# Design review: a minibinder against (3R)-hydroxymyristoyl-ACP dehydratase

The starting design was a 91-residue minibinder that laid its strands across a helix of the target, a (3R)-hydroxymyristoyl-ACP dehydratase from the Terrabacteria group. All structures were modeled, and all binding outcomes were predicted from them rather than measured.

Target sequence: MPGVLIVEALAQTSGIAMMQAEGNEGKLGLFAGIDNCRFKRQVIPGDQLRLEAEILRLRGSIAKAKVKATVDGDIVCEAEIMFALTDVKK

Starting design: GPSKDDERFVVIENLLVYPDGRMKGRMFNRITDPKGNIRESYADVSIRIREEDRTAIARVRDDDTGEIRQSTSYPDGEFKVRKIKESEVNQ

Co-folded model of the target and the binder:
């Protein structure tokens, strides 16, 4: 599994977590950046991932998440992901 | 919008990776408000990346409410989350 797909899974997880609050239905978001991204181990079909996302802050329309992926307790990917939420719906 | 003072923590466990790049597992969410009240929820999660248009689709079905939320993300980094109906799951 390419490292980019692991990062995408972490981003999706973080995005869903941020969007669960009332009032975010239908808003457009942006994955605005990825910092400190490290890939430490390859993931293969049959592996079971544990994904963790902690939203460090949500300030206005900007959020940052600290994310980690593990397999059998071994870290396979870590990163910090920045999101921007926009008001696309009236 | 989401409350900026809430603490949010998400865990996905048992996320099985298939040869075609689909992933399925269980999601746990915890939201702690500034007063210390905690709301926790569990859900089924699926994640798929469509190579033909380079979109990623994640779906989360909440255990308690049955509500399904779908996140669609695009190659330019934009994403949108919406509630979907059971009838839309196979579309």
């Amino acid at each position: 599994m390419p490292g980019v797909l692991i990062v995408e899974a972490l981003a999706q997880t973080s995005g869903i977590a941020m969007m669960q609050a009332e009032g975010n239905e239908g808003k457009l978001g942006l994955f605005a950046g990825i910092d400190n991204c490290r890939f430490k181990r390859q993931v293969i079909p049959g592996d079971q991932l544990r994904l963790e996302a902690e939203i460090l802050r949500l300030r206005g329309s900007i959020a940052k998440a600290k994310v980690k992926a593990t397999v059998d307790g071994d870290i396979v990917c870590e990163a910090e992901i920045m999101f921007a939420l926009t008001d696309v719906k009236k | 919008g989401p409350s900026k003072d809430d603490e949010r923590f998400v865990v996905i466990e048992n996320l099985l990776v298939y040869p075609d790049g689909r992933m399925k597992g269980r999601m746990f969410n915890r939201i702690t408000d500034p007063k210390g009240n905690i709301r926790e929820s569990y859900a089924d999660v699926s994640i798929r990346i469509r190579e033909e248009d380079r979109t990623a689709i994640a779906r989360v079905r909440d255990d308690d409410t049955g509500e399904i939320r779908q996140s669609t993300s695009y190659p330019d980094g934009e994403f949108k989350v919406r509630k979907i109906k059971e009838s839309e799951v196979n579309q």

The binder's first two strands made backbone hydrogen bonds along target Gly46 to Ile55, and its last strand did so along target Gly26 to Phe31. Each step mutated the reference, meaning the best design so far, and was compared with it.

## Step 1: Ile47 to Met

Ile47, in the binder's fourth strand, rested on target Ala9. With Met there, the binder was predicted to outbind the reference. Met kept that contact, and its longer, flexible side chain may have fitted the helix better. The mutation was carried forward.

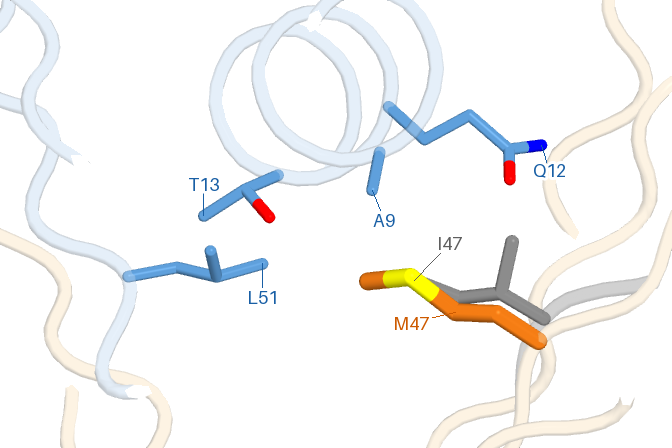
Ile47 to Met near target Ala9, Gln12, Thr13 and Leu51, with the old side chain gray, the new one orange and target residues blue. The close-ups each come from a single predicted structure, whose polar contacts are dashed; the text goes by what most predictions agree on, which may be fewer bonds.

## Step 2: Ala56 to Ser

Ala56, in the fifth strand, touched target Glu8 and Gln12, its backbone hydrogen-bonding to the latter. The Ser mutant was classed as neutral for predicted affinity and was not kept. Its hydroxyl bonded to both residues, perhaps only repaying the cost of leaving water.

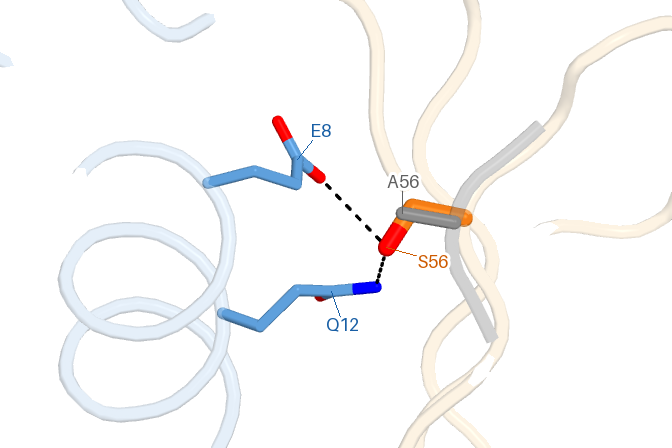
Ala56 to Ser beside target Glu8 and Gln12.

## Step 3: Arg8 to Val and Ala56 to Ser

Arg8, in the first strand, contacted target Ala17, Ala21 and Ile55, while Ala56 met target Glu8 and Gln12. On this prediction, the pair made binding no different, and the reference stood. Ser56 repeated its hydrogen bonds. Val8 lay against target Ala17 and Ile55 and preserved the backbone pairing, suggesting that the positive charge was dispensable.

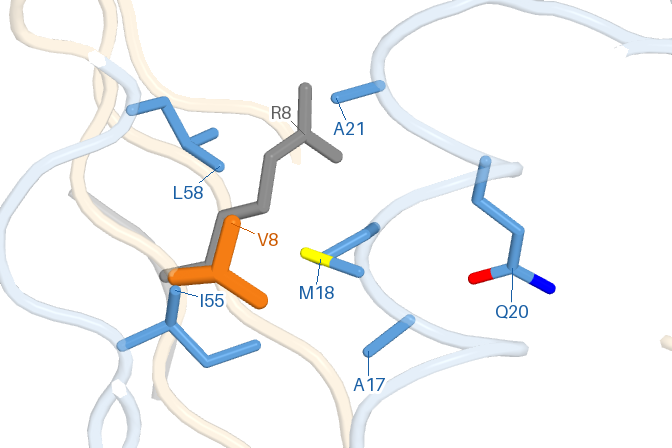
Arg8 to Val near target Ala17, Ala21 and Ile55.

## Step 4: Met27 to Thr

Met27, in the third strand, covered target Ile16. For Thr, the predicted binding verdict was unfavorable, so Met stayed. Thr made no lasting target contact and was probably too short and polar to cover this hydrophobic spot.

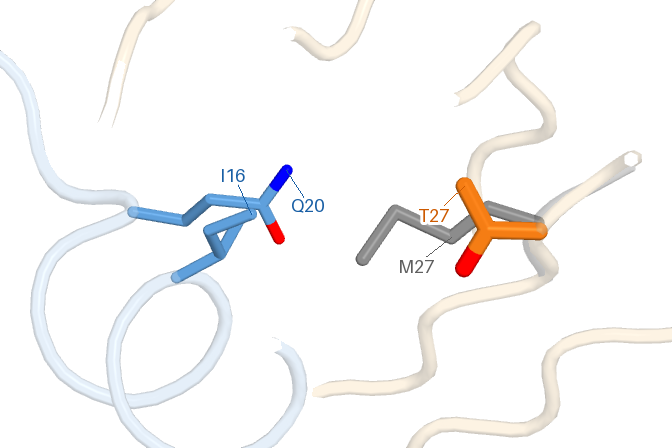
Met27 to Thr near target Ile16 and Gln20.

## Step 5: Ser73 to Lys

Ser73, in the sixth strand, hydrogen-bonded to target Glu8. Lys left modeled binding as it was and was not adopted. It formed a salt bridge with target Glu8 and touched Phe31, but contacts lost from the binder's second strand may have offset these gains.

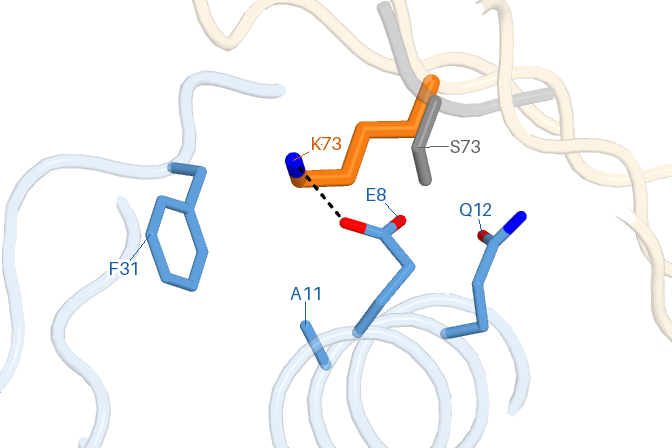
Ser73 to Lys near target Glu8, Gln12 and Phe31.

## Step 6: Val60 to Ser

Ser replaced fifth-strand Val60, which leaned on target Ile16. No net effect on predicted binding followed, and Val stayed. Ser lost the contact, suggesting that this position mattered less than binder Met27.

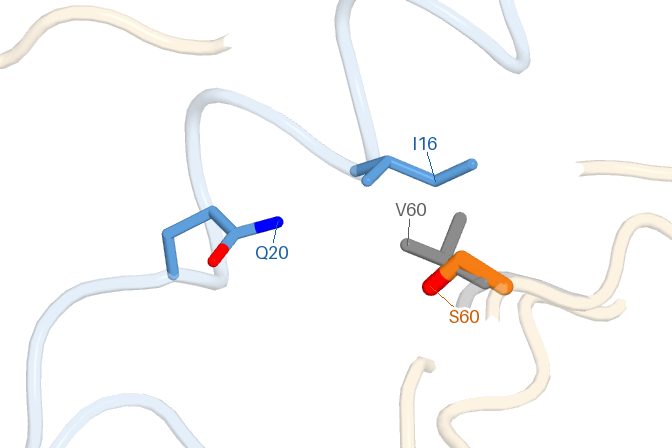
Val60 to Ser near target Ile16 and Gln20.

## Step 7: Asn29 to Asp and Ser71 to Tyr

Third-strand Asn29 hydrogen-bonded to target Gln20, and sixth-strand Ser71 touched target Ile16. With both mutations included, the binder was expected to outbind the reference, and both were kept. Asp29 met target Gln20 without the hydrogen bond, while Tyr71 lay on target Ile16. The ring plausibly buried more of the helix, but neither mutation was tried alone.

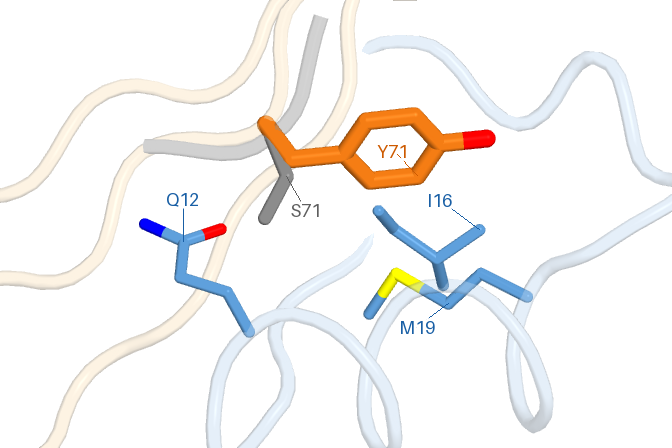
Ser71 to Tyr near target Gln12, Ile16 and Met19.

## Step 8: Ile12 to Leu and Leu15 to Lys

First-strand Ile12 touched target Thr13 and paired with the backbone of target Leu51. Second-strand Leu15 nestled against target Leu49 and Leu51. The double mutant was classed as reducing predicted affinity and was dropped. Leu12 preserved its contacts, whereas Lys15 lost both leucines and a backbone bond to target Leu49. A charge in this hydrophobic patch was the likelier cause, though it was not isolated.

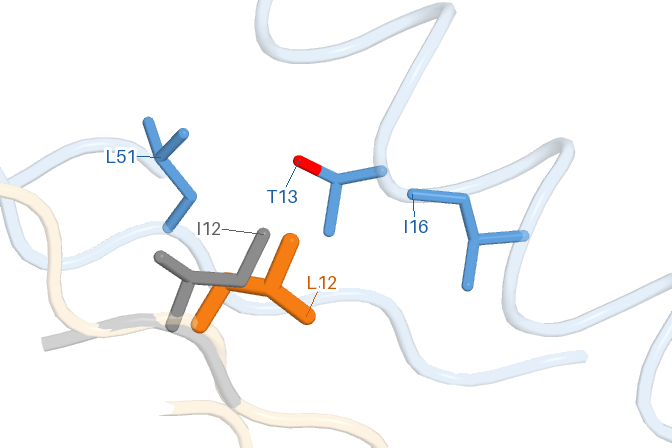
Ile12 to Leu near target Thr13, Ile16 and Leu51.

## Step 9: Leu15 to Asn and Gly77 to Leu

Leu15 sat on those same target leucines, and Gly77, in the last strand, paired with the backbone of target Phe31. On this prediction, the mutations made binding weaker, and neither was kept. Both positions held their backbone bonds and Leu77 added packing against target Phe31, but Asn15 lost target Leu51. This again suggested a need for a hydrophobic residue at 15, although Leu77 may have contributed.

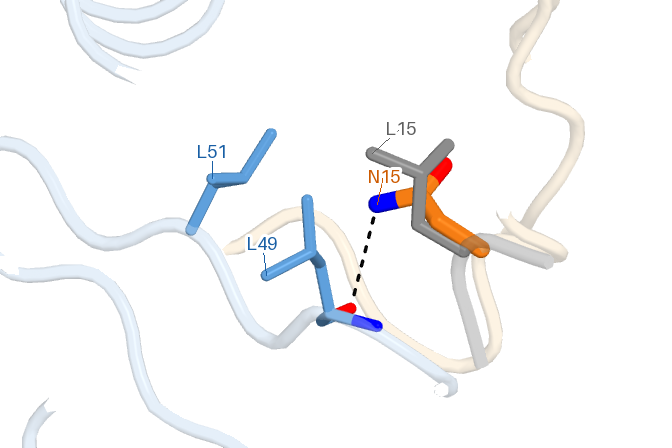
Leu15 to Asn beside target Leu49 and Leu51.

## Step 10: Val10 to Leu

Val10, in the first strand, touched target Thr13 and Ala17. The computed verdict on Leu was neutral, leaving the reference unchanged. Leu exchanged target Thr13 for Ile16 while keeping the backbone bond to target Ala53, apparently an even trade.

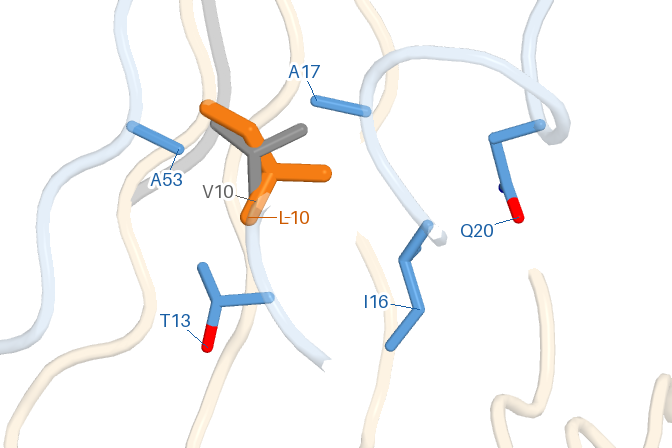
Val10 to Leu near target Thr13, Ile16, Ala17 and Ala53.

## Step 11: Phe9 to Ser and Lys80 to Leu

First-strand Phe9 lay over target Glu52 and Glu54, and last-strand Lys80 touched target Leu28. Together, the mutations strengthened predicted binding and entered the reference. Both new side chains only grazed the target, while binder Lys83 gained a backbone hydrogen bond to target Glu25. Uncovering the two glutamates may have helped, but the contacts did not clearly explain the gain or assign it to either mutation.

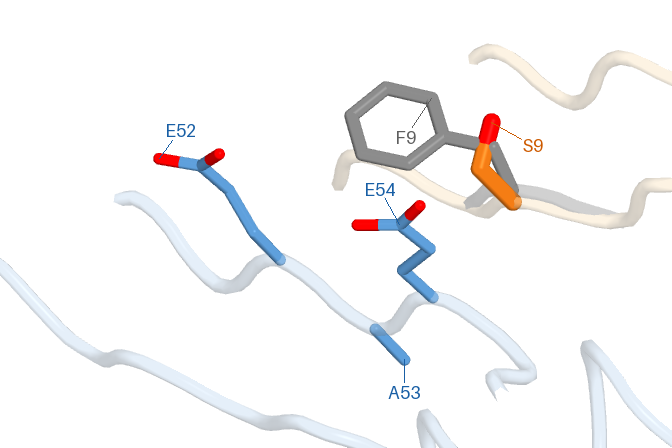
Phe9 to Ser near target Glu52, Ala53 and Glu54.

## Step 12: Lys4 to Asp and Glu13 to Asp

Asp replaced both Lys4, a loop residue skimming target Leu58, and first-strand Glu13, which salt-bridged target Arg50. No net change in modeled binding followed, and neither was retained. Asp4 settled on target Leu58 and Asp13 kept the bridge, so the shorter acid seemed sufficient.

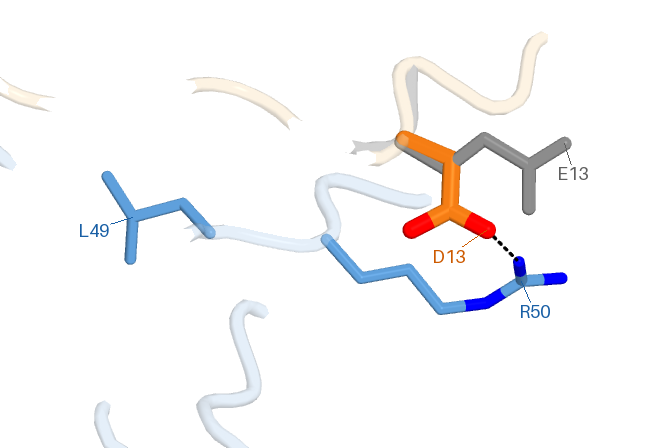
Glu13 to Asp near target Leu49 and Arg50.

## Step 13: Val89 to Ala

Val89, in the binder's tail, had no stable target contact. With Ala, the binder was predicted to track the reference closely, and Val stayed. Ala found no partner either, as expected away from the interface.

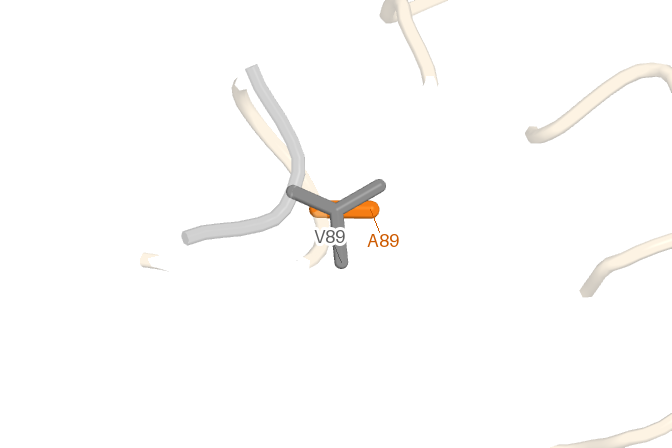
Val89 to Ala, with no target residue close enough to draw.

## Step 14: Glu13 to Asp and Ala56 to Ser

Glu13 paired with target Arg50, and Ala56 with target Gln12. The combination was classed as neutral for predicted affinity and set aside. Asp13 held the salt bridge and Ser56 added a hydrogen bond to target Glu8, which again seemed to bring little.

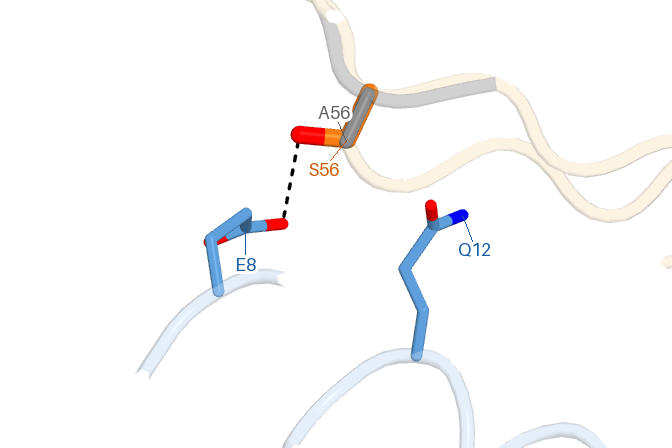
Ala56 to Ser beside target Glu8 and Gln12.

## Step 15: Val60 to Leu and Arg82 to Lys

Val60 now only brushed target Ile16, as last-strand Arg82 did target Glu25. On this prediction, the pair made no difference to binding and was not kept. Lys82 remained peripheral. Leu60 reached target Ile16 while binder Met27 lost it, so one contact may simply have replaced another.

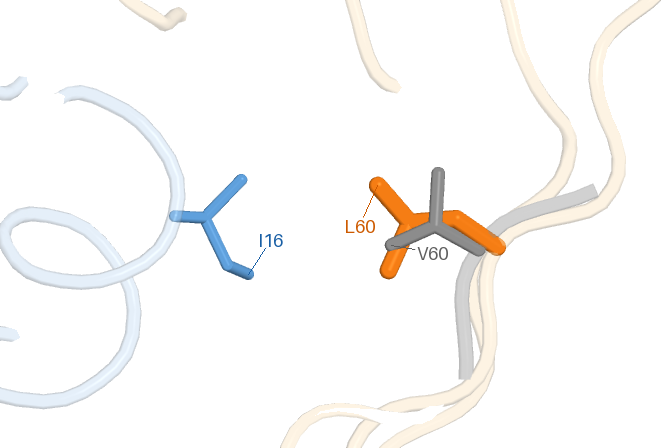
Val60 to Leu beside target Ile16.

## Step 16: Arg8 to Glu and Glu78 to Asp

Arg8 hydrogen-bonded to the backbone of target Met18 and lay against target Ile55, while last-strand Glu78 touched target Leu28. The predicted verdict was unfavorable, and the reference stood. Glu8 salt-bridged target Arg57 and Asp78 bridged target Lys27, but their former contacts with target Met18 and Leu28 disappeared. Such bridges, probably exposed to water, may not have repaid the losses, and neither mutation could be singled out.

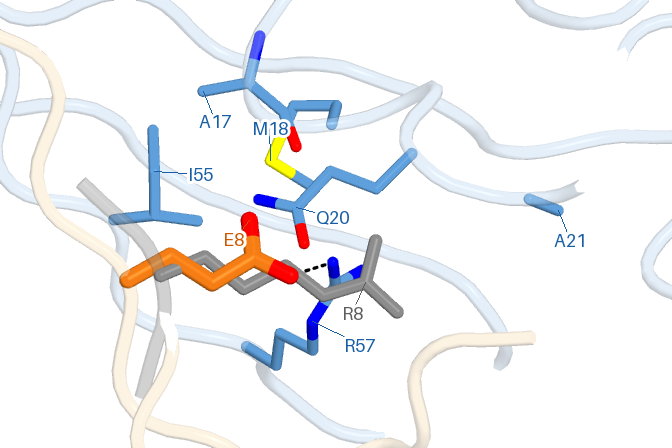
Arg8 to Glu near target Met18, Gln20, Ile55 and Arg57.

## Step 17: Asp76 to Met and Gly77 to Trp

Loop residue Asp76 grazed target Leu30, and Gly77 paired with target Phe31. The mutations greatly weakened predicted binding and were discarded. The binder could not be placed reliably, so its new contacts were unknown. Bulky Trp may have obstructed strand pairing, though the loop mutation could also have mattered.

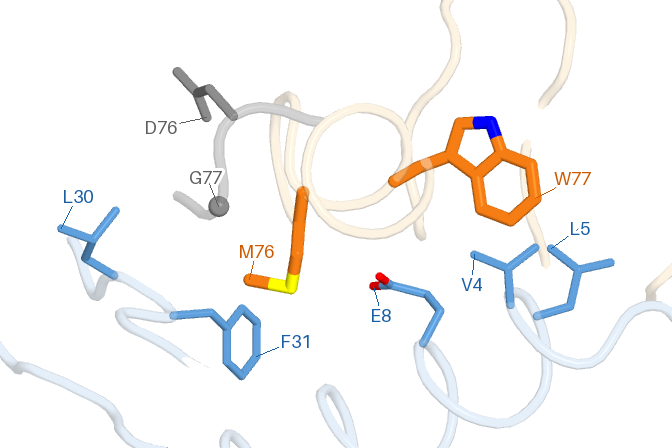
Asp76 to Met and Gly77 to Trp, laid onto the reference's pose near target Leu5, Glu8, Leu30 and Phe31.

## Step 18: Thr55 to Pro

Pro replaced fifth-strand Thr55, which had no persistent target contact. No net effect on computed binding followed, and Thr stayed. Pro also lacked a partner and, although it often disrupts strands, appeared tolerated here.

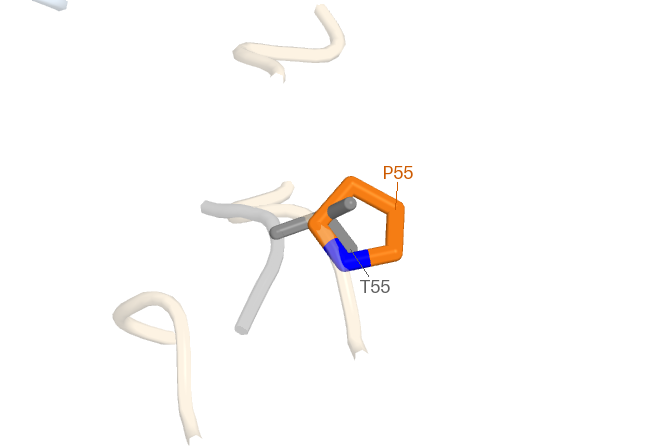
Thr55 to Pro, with no target residue close enough to draw.

## The final design and what the predictions favored

The best design came from step 11 and carried Phe9 to Ser, Asn29 to Asp, Ile47 to Met, Ser71 to Tyr and Lys80 to Leu. It was predicted to bind far better than the start, with a confidently modeled interface.

Final design: GPSKDDERSVVIENLLVYPDGRMKGRMFDRITDPKGNIRESYADVSMRIREEDRTAIARVRDDDTGEIRQYTSYPDGEFLVRKIKESEVNQ

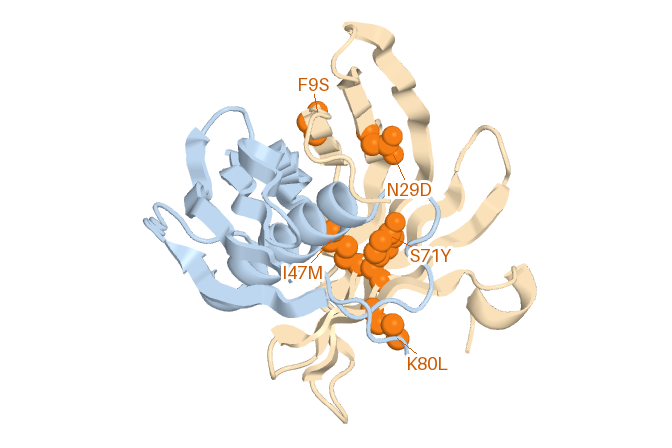
The final complex, with the target pale blue, the binder pale orange and side chains that differ from the start as orange spheres.

The predictions favored backbone pairing on both flanks, with large hydrophobic side chains over the helix between them. Binder Met47 covered target Ala9 and Leu51, binder Met27 and Tyr71 covered target Ile16, and the never-mutated Phe79 lay across target Gly15, Met19 and Phe31. Binder Leu15 suited the patch at target Leu49 and Leu51. Val or Leu served at binder position 10, and either acid at 13 reached target Arg50.

Added hydrogen bonds and salt bridges around target Glu8 brought no predicted gain. The models argued against a short polar residue at binder position 27. On the evidence of paired mutations only, they also disfavored polar or charged residues at 15, Glu8 together with Asp78, and bulky replacements for Gly77.